Designing a Minibinder for a YceI Family Protein

The target is a YceI family protein from Thiothrix sp., possibly a single domain of it. The site consists mostly of strands, where Tyr36, Val46, Val48 and Pro179 lie among charged residues such as Arg32, Arg133 and Lys142. Every structure and outcome here is a prediction, and nothing has been measured.

Target sequence: MKTTRFLPACLLLASGLAMGPTLADWTLNNDRSALYFASIKKDTVVEVHHFDRLSGTIDAEGQATLDIDLNSVNTNIPIRDQRMRDDLFQTAEYPDATIRVDLGGDGIKDGEQEINATLKLHGAEKEITAKVRVSVTDDQIKVISTEPLRLSASDFGLDGGLARLAELAELPAISPTVPASFLLYYDRQP

Starting binder, 66 residues: QEKKDEKEEEFLEFIGNDFPEETRKNLMKQFKEAKEIFSENGDDEELDEVLEIFKEFFKVYAKAKQ

Here is the predicted structure of the unmutated complex.
């Protein structure tokens, strides 16, 4: 009589268990993409860092994401990478940063433009604006920053972490304004 | 030296000599490392975009020095 408690719902919930990568029209190509940020020290030193692991999607509804695994911060100095994970980003508590863009019904457009996005970082959420050049083909979307995005560390509660990093490096300060630039490739899903 | 990339030469020329040697060396090292990330998958267009990103970071630094 009662063969399966929620068989029909389990079959419909298989849509929530749809295991394929079919939830998005476009998926970020991590191997071709890069996100860079710079630290400015002592007025005379600039150092450019990146994240090794990025992901993201653009769906049919015009929702675009970029997800940053903050544990993948790469300064080419292992002890500095660890300090950024532990003391700056606090990745045990805040493992990811996320950028979300609502492109709307018009979707993504070819050309130079400003994109308004929501950045979630270190437990804070702020709107940001990026100047980009977008190239769209049948199988690829390329998004390139045309000038550095400037982020304020205080907007994300990162001031203390920068001060700690400066102390550990025996510097008077690290600039609280952080320039960031990116090159993002999204590939069409089959 | 024969392995020197034309894009590295372009970036070095863009930076010029008006800034400390340490700054030039650091930026060139980081640009070379960025190129290696893309050397397996990138083409000249992708590497040109990386070059432009690094030029823009240098401009931010140069402006802050003023």
């Amino acid at each position: 009589m009662k063969t399966t408690r929620f068989l029909p719902a389990c079959l419909l919930l298989a849509s929530g268990l749809a295991m394929g990568p079919t939830l998005a029209d476009w998926t970020l190509n991590n191997d071709r993409s890069a996100l860079y940020f710079a630290s400015i020290k002592k007025d005379t030193v600039v150092e450019v860092h990146h994240f090794d692991r990025l992901s993201g999607t653009i769906d049919a509804e015009g929702q675009a994401t970029l997800d940053i695994d903050l544990n993948s911060v790469n300064t080419n100095i292992p002890i500095r990478d660890q300090r950024m994970r532990d003391d700056l980003f606090q990745t045990a508590e805040y493992p990811d940063a996320t950028i979300r863009v609502d492109l709307g019904g018009d979707g993504i457009k070819d050309g130079e433009q400003e994109i308004n996005a929501t950045l979630k970082l270190h437990g804070a959420e702020k709107e940001i604006t990026a100047k980009v050049r977008v190239s769209v083909t049948d199988d690829q979307i390329k998004v390139i920053s045309t000038e550095p995005l400037r982020l304020s560390a205080s907007d994300f509660g990162l001031d203390g972490g920068l001060a700690r990093l400066a102390e550990l490096a025996e510097l008077p300060a690290i600039s609280p304004t952080v320039p960031a630039s990116f090159l993002l490739y999204y590939d069409r899903q089959p | 030296q024969e392995k020197k990339d034309e894009k590295e030469e372009e970036f070095l020329e863009f930076i010029g000599n008006d800034f400390p040697e340490e700054t030039r060396k650091n930026l060139m090292k980081q640009f070379k490392e960025a190129k290696e990330i893309f050397s397996e998958n990138g083409d000249d267009e992708e590497l040109d975009e990386v070059l432009e990103i690094f030029k823009e970071f240098f401009k931010v630094y140069a402006k802050a020095k003023q």

The binder meets the site through helices 2 and 3. Each design is compared with the baseline, the best design so far. Changed residues always belong to the binder, and the partners they contact belong to the target.

Q: Ala34 in helix 2 rests against target Tyr36, and Val60 in helix 3 against Pro179. What do Ala34Leu and Val60Asp do?

A: The design ranks lower, with no reliable placement on the target. Leucine may crowd Tyr36, or aspartate may suit the nonpolar proline poorly.

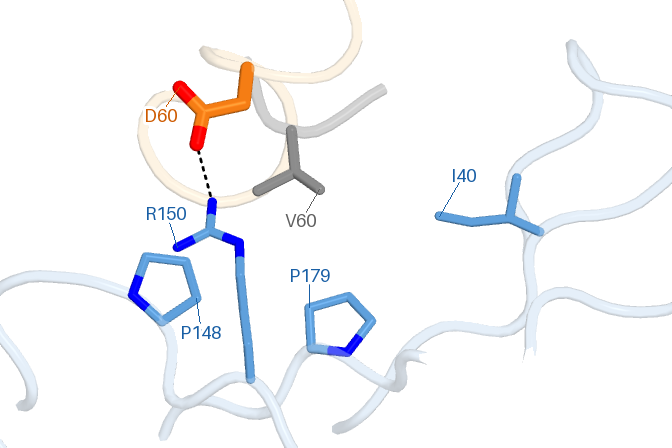
Val60Asp near target Ile40, Pro148, Arg150 and Pro179, with the old side chain gray, the new one orange and target residues blue. Each close-up shows one of several predicted models, with close polar atoms joined by dashes; the text goes by what most predictions agree on, which may be fewer bonds.

Q: Ala34 touches Tyr36, and Glu45 in helix 3 forms a salt bridge with Lys142. How do Ala34Val and Glu45Leu fare?

A: They are predicted to be very harmful, leaving the binding mode uncertain. Leucine cannot form the salt bridge, and position 34 may have room only for a small residue.

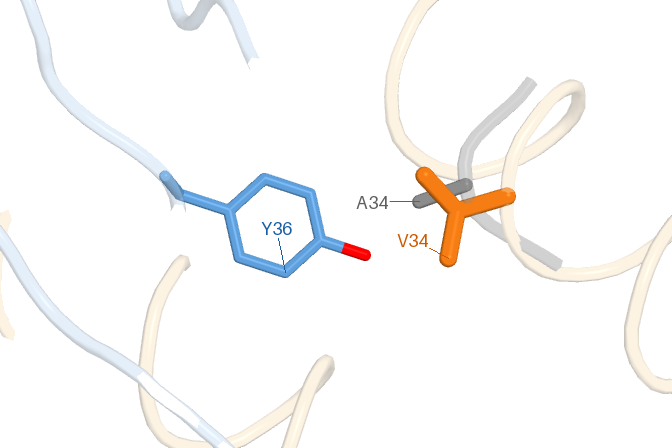
Ala34Val beside target Tyr36, overlaid on the earlier design's pose.

Q: In helix 3, Val60 touches Pro179, while Tyr61 lies against Thr44 and Val46. What follows from Val60Phe and Tyr61Phe?

A: This design ranks much higher and becomes the baseline. Phe60 reaches Pro148, Arg150 and Pro179, while Phe61 settles among Ala38, Ile40, Val46 and Pro179. The rings probably bury more nonpolar surface, though their contributions cannot be separated.

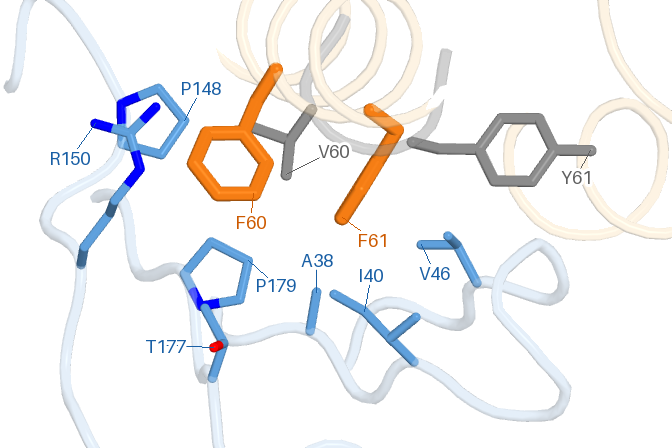
Tyr61Phe and Val60Phe with target Ala38, Ile40, Val46, Pro148, Arg150 and Pro179.

Q: Also in helix 3, Val50 grazes Tyr36 and Leu183, and Phe57 spans Tyr36, Val48, Pro148 and Pro179 through Ser181. What about Val50Glu with Phe57Met?

A: The ranking falls sharply, and the binder cannot be placed with confidence. Glutamate may bury a charge, and flexible methionine may replace the broad ring poorly.

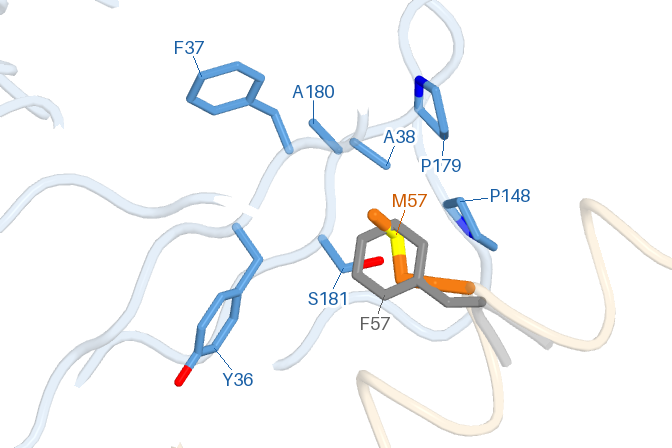
Phe57Met near target Tyr36, Ala38, Pro148 and Pro179 through Ser181.

Q: Asn26 in helix 2 hydrogen-bonds to Val46's backbone and touches Glu47. Glu49 in helix 3 pairs with Arg133 and Lys142, beside Ile144 and Leu183. How do Asn26Tyr and Glu49Lys compare?

A: They rank far lower, and no trustworthy pose emerges. Lysine would face like charges, and bulky tyrosine probably forfeits the backbone bond.

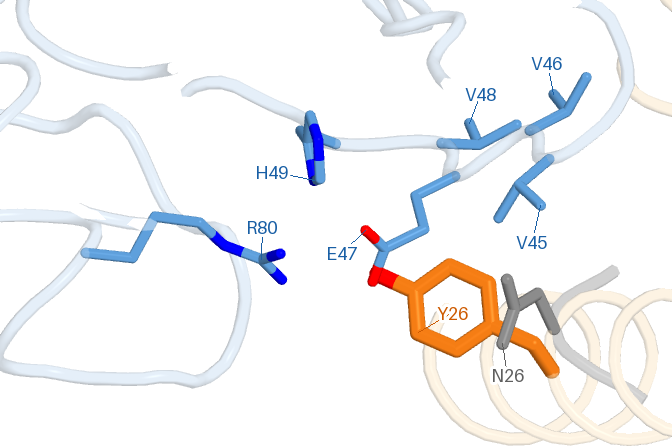
Asn26Tyr near target Val46, Glu47 and Val48, overlaid on the earlier design's pose.

Q: Phe57 covers the patch from Tyr36 to Pro179, and Phe61 meets Ala38, Ile40, Val46 and Pro179. What happens with Phe57Val and Phe61Asp?

A: The pair is predicted to be very harmful, and the complex becomes uncertain. Shrinking one ring to valine and replacing the other with a charge likely undoes the hydrophobic center.

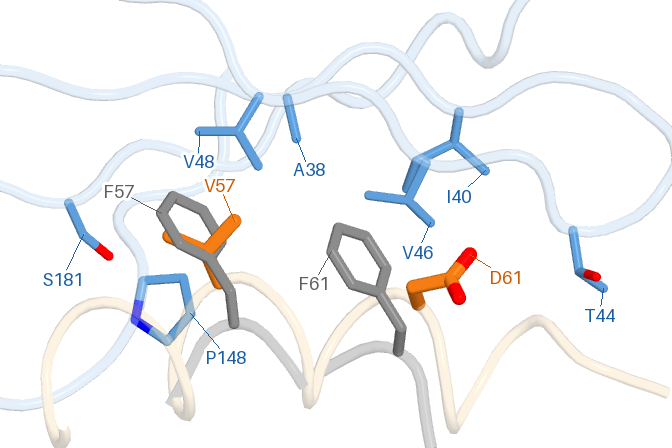
Phe57Val and Phe61Asp near target Ala38, Ile40, Val46, Val48 and Pro148.

Q: In helix 2, Gln30 hydrogen-bonds to Val48's backbone and Glu33 to Asn76. Phe54 in helix 3 touches Tyr36 and Val48. What do Gln30Leu, Glu33Ser and Phe54Ile bring?

A: They rank much lower. Leu30 touches Tyr36 and Val48 without the hydrogen bond, Ser33 only brushes His50 and Asn76, and Ile54 has no lasting partner. Any of these losses could contribute.

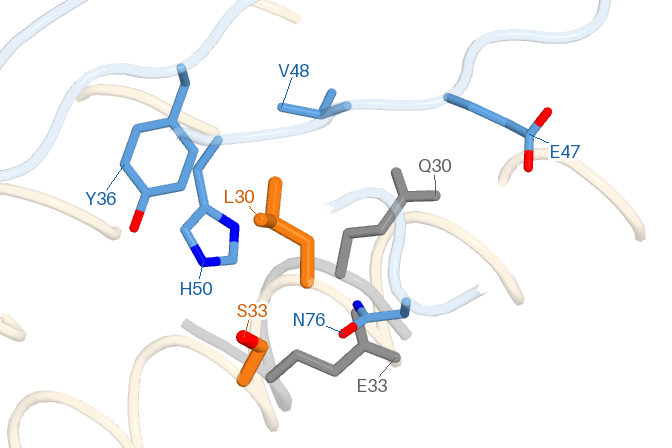
Gln30Leu and Glu33Ser with target Tyr36, Val48, His50 and Asn76.

Q: Phe19, in a loop, skims Thr44, while Glu49 pairs with Arg133 and Lys142. Where do Phe19Tyr and Glu49Leu rank?

A: Far below the baseline. Tyr19 makes no consistent contact, and Leu49 lies against Lys142, Ile144 and Leu183 without salt bridges. Binder Glu52 picks up Arg133, but position 49 seems to need its own negative charge.

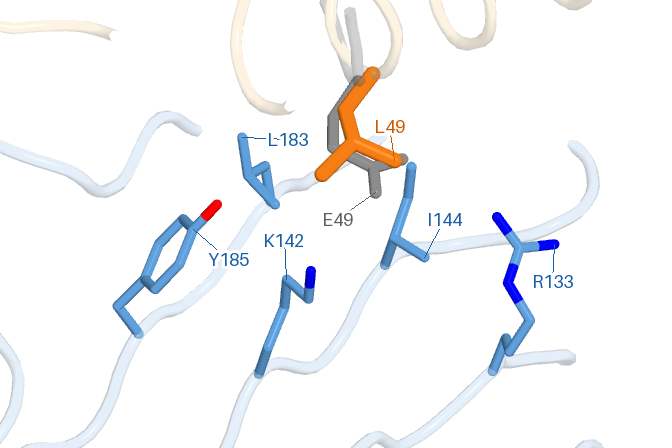
Glu49Leu among target Arg133, Lys142, Ile144, Leu183 and Tyr185.

Q: Gln30 bonds to Val48's backbone and touches Glu47. Lys65, in the terminal loop, grazes Thr44. What is the effect of Gln30Asn and Lys65Gln?

A: They are predicted to be helpful, and both enter the baseline. Asn30 keeps the bond to Val48 with a shorter side chain, and Gln65 adds one to Asp43's backbone. Either may improve the fit along this stretch of the target.

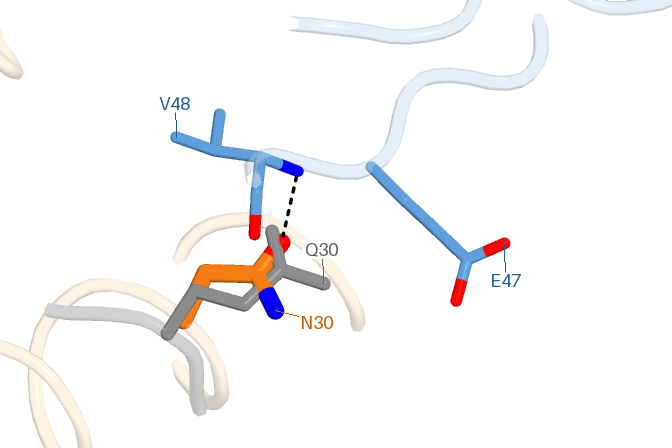
Gln30Asn beside target Glu47 and Val48.

Q: Glu49 now pairs with Lys142, and Phe57 still spans Tyr36 to Pro179. How do Glu49Asp and Phe57Leu fare?

A: The design ranks lower. Asp49 keeps the salt bridge and adds a hydrogen bond to Tyr185. Leu57 loses Tyr36 and Ala180, making the smaller side chain the likelier cause.

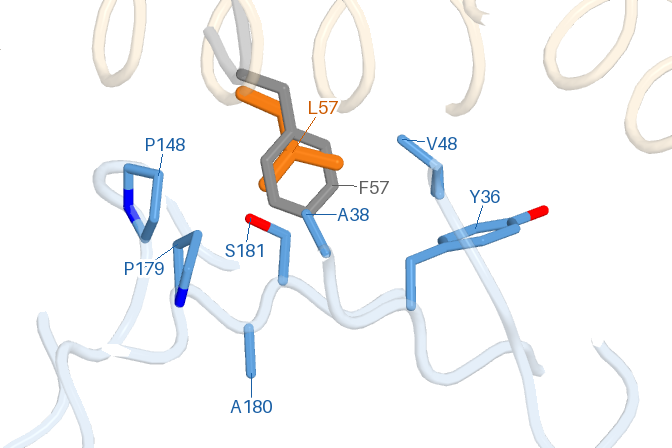
Phe57Leu with target Tyr36, Val48, Pro148 and Pro179 through Ser181.

Q: In helix 2, Thr23 bonds to the backbones of Thr44 and Val46, and Ile37 touches His50. Glu49 pairs with Lys142. What comes of Thr23Ser, Ile37Arg and Glu49Asp?

A: The design ranks higher, and all three are carried forward. Ser23 and Asp49 preserve those polar interactions, while Arg37 bonds to the backbones of target Asn30 and Ser33. Arginine's reach may explain the gain, though it is not tested alone.

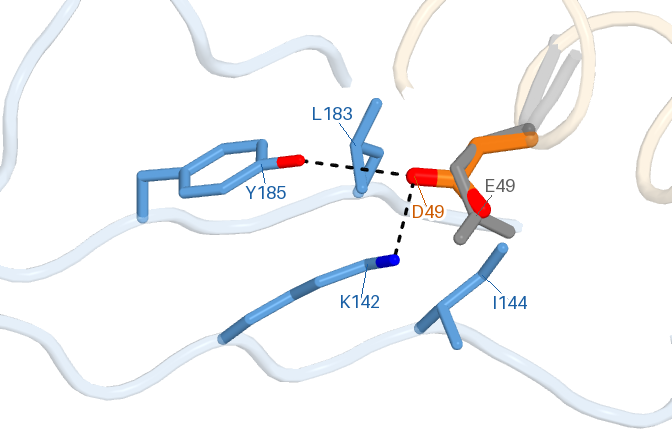
Glu49Asp near target Lys142, Ile144, Leu183 and Tyr185.

Q: Arg37 holds target Asn30 and Ser33, Phe57 covers its broad patch, and Phe60 touches Pro148, Arg150, Thr177 and Pro179. What do Arg37Lys, Phe57Leu and Phe60Met do?

A: Together they are predicted to be harmful. Lys37 holds only Ser33, Leu57 loses Tyr36, Ala38, Pro179 and Ala180, and Met60 loses Thr177. Each replacement seems to cover less of the site.

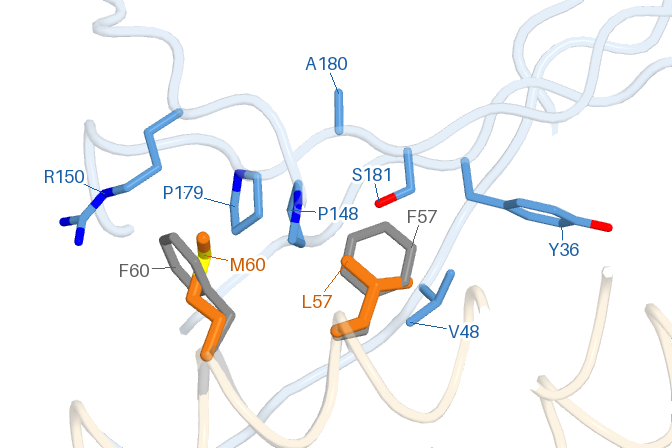
Phe57Leu and Phe60Met near target Tyr36, Val48, Pro148, Arg150 and Pro179.

Q: Binder Asn30 bonds to Val48's backbone, Glu33 bonds to Asn76, and Glu46 in helix 3 pairs with Arg32. What about Asn30Glu, Glu33Gln and Glu46Gln?

A: They are predicted to be harmless, ranking about level, and the baseline stays. Glu30 bonds to His50 and Asn76, Gln33 keeps Asn76, and Gln46 bonds to Arg32's backbone. New polar interactions may offset the lost ones.

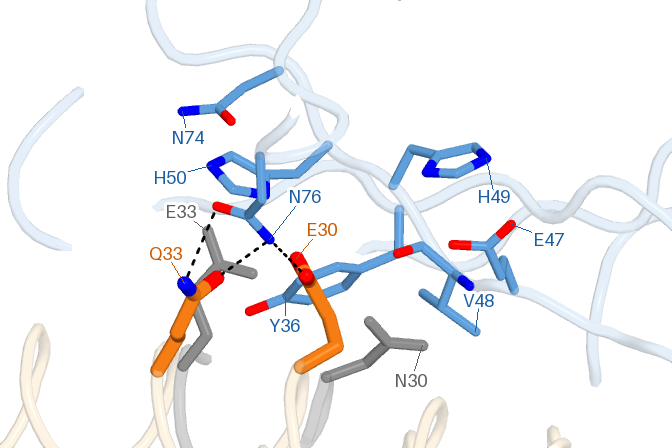
Asn30Glu and Glu33Gln with target Tyr36, Val48, His50 and Asn76.

Q: Leu47 in helix 3 has no regular target partner, while Phe57 reaches Tyr36, Ala38 and the prolines. How do Leu47Phe and Phe57Leu compare?

A: They rank lower. Phe47 also stays clear of the target, and Leu57 gives up Tyr36, Ala38 and Ala180. The missing ring is again the likely cause, although an effect of Phe47 on the binder's fold remains possible.

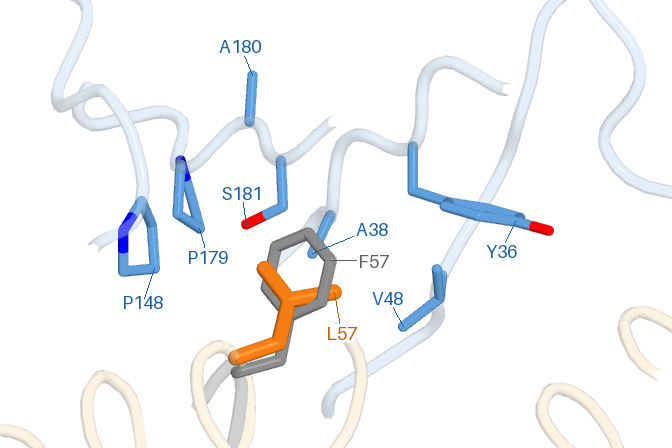
Phe57Leu near target Tyr36, Ala38, Val48, Pro148 and Pro179.

Q: Glu52 in helix 3 pairs with Arg133, Phe61 touches Ala38, Ile40, Val46 and Val48, and terminal Gln66 has no stable partner. What follows from Glu52Trp, Phe61Tyr and Gln66Asn?

A: The set is predicted to be harmful. Trp52 trades the salt bridge for contact with Ile144 and Thr146, and Asn66 stays free. Tyr61 bonds to Thr44's backbone but leaves Ala38, Ile40 and Val48, perhaps because its hydroxyl draws the ring away.

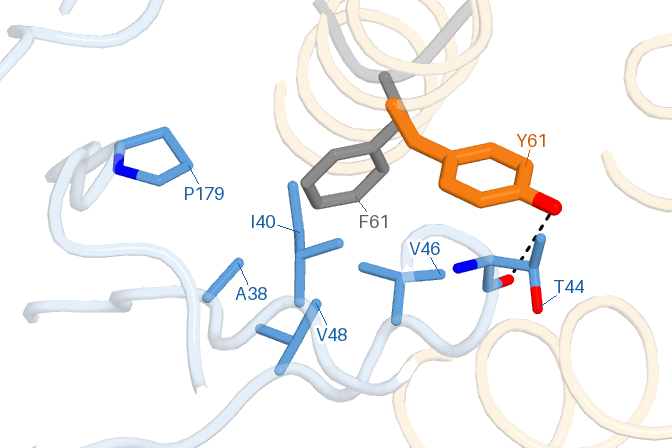
Phe61Tyr with target Ala38, Ile40, Thr44, Val46 and Val48.

Q: Phe38 in helix 2 rests against Arg32, Val50 grazes Tyr36, and Phe54 touches Tyr36 and Val48. What happens with Phe38Met, Val50Leu and Phe54Met?

A: The ranking drops steeply. Met38 adds Leu183, Leu50 remains marginal, and Met54 loses Val48. Binder Ser23 and Asn26 also lose their bonds to Thr44 and Val46, respectively, suggesting that altered packing shifts helix 2.

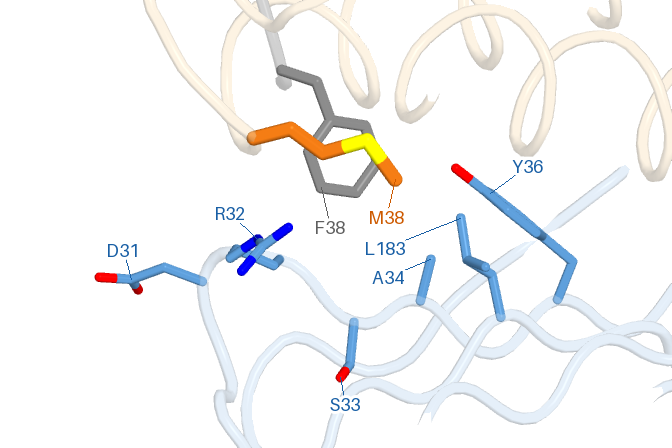
Phe38Met near target Arg32, Ala34, Tyr36 and Leu183.

Q: In helix 2, Asn26 bonds to Val46's backbone and Leu27 touches Val46. Phe60 covers Pro148, Arg150, Thr177 and Pro179. How do Asn26Lys, Leu27Trp and Phe60Glu fare?

A: They are predicted to be very harmful. Lys26 pairs with Glu47 but loses the backbone bond and approaches positive Lys41. Trp27 touches Val46 and Val48, while Glu60 pairs with Arg150 and leaves both prolines. The new salt bridges apparently cannot repay these losses.

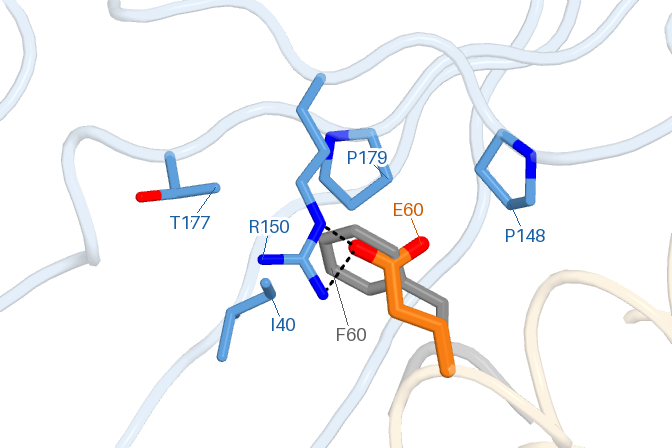
Phe60Glu near target Pro148, Arg150, Thr177 and Pro179.

The best design carries Thr23Ser, Gln30Asn, Ile37Arg, Glu49Asp, Val60Phe, Tyr61Phe and Lys65Gln. It ranks far above the start, with a confidently predicted interface.

Final binder: QEKKDEKEEEFLEFIGNDFPEESRKNLMKNFKEAKERFSENGDDEELDDVLEIFKEFFKFFAKAQQ

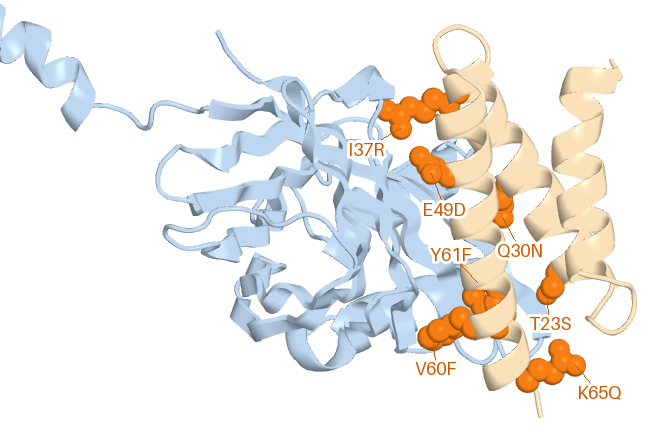
The final complex, with the target pale blue, the binder pale orange and side chains that differ from the start as orange spheres.

Because changes always come in groups, advice on single positions is inferred. The predictions favor phenylalanine at binder positions 54, 57, 60 and 61, covering target Tyr36, Ala38, Ile40, Val46, Val48, Pro148 and Pro179. Along helix 2, they favor compact polar residues at 23, 26 and 30 that bond to the target's backbone, alanine at 34 and arginine at 37. Acids at 45, 49 and 52 suit target Lys142 and Arg133, while 30, 33 and 46 tolerate some polar exchange. The predictions argue against replacing the ring at 57, putting acids at 60 or 61, enlarging 26 or 34, and removing the negative charge at 49.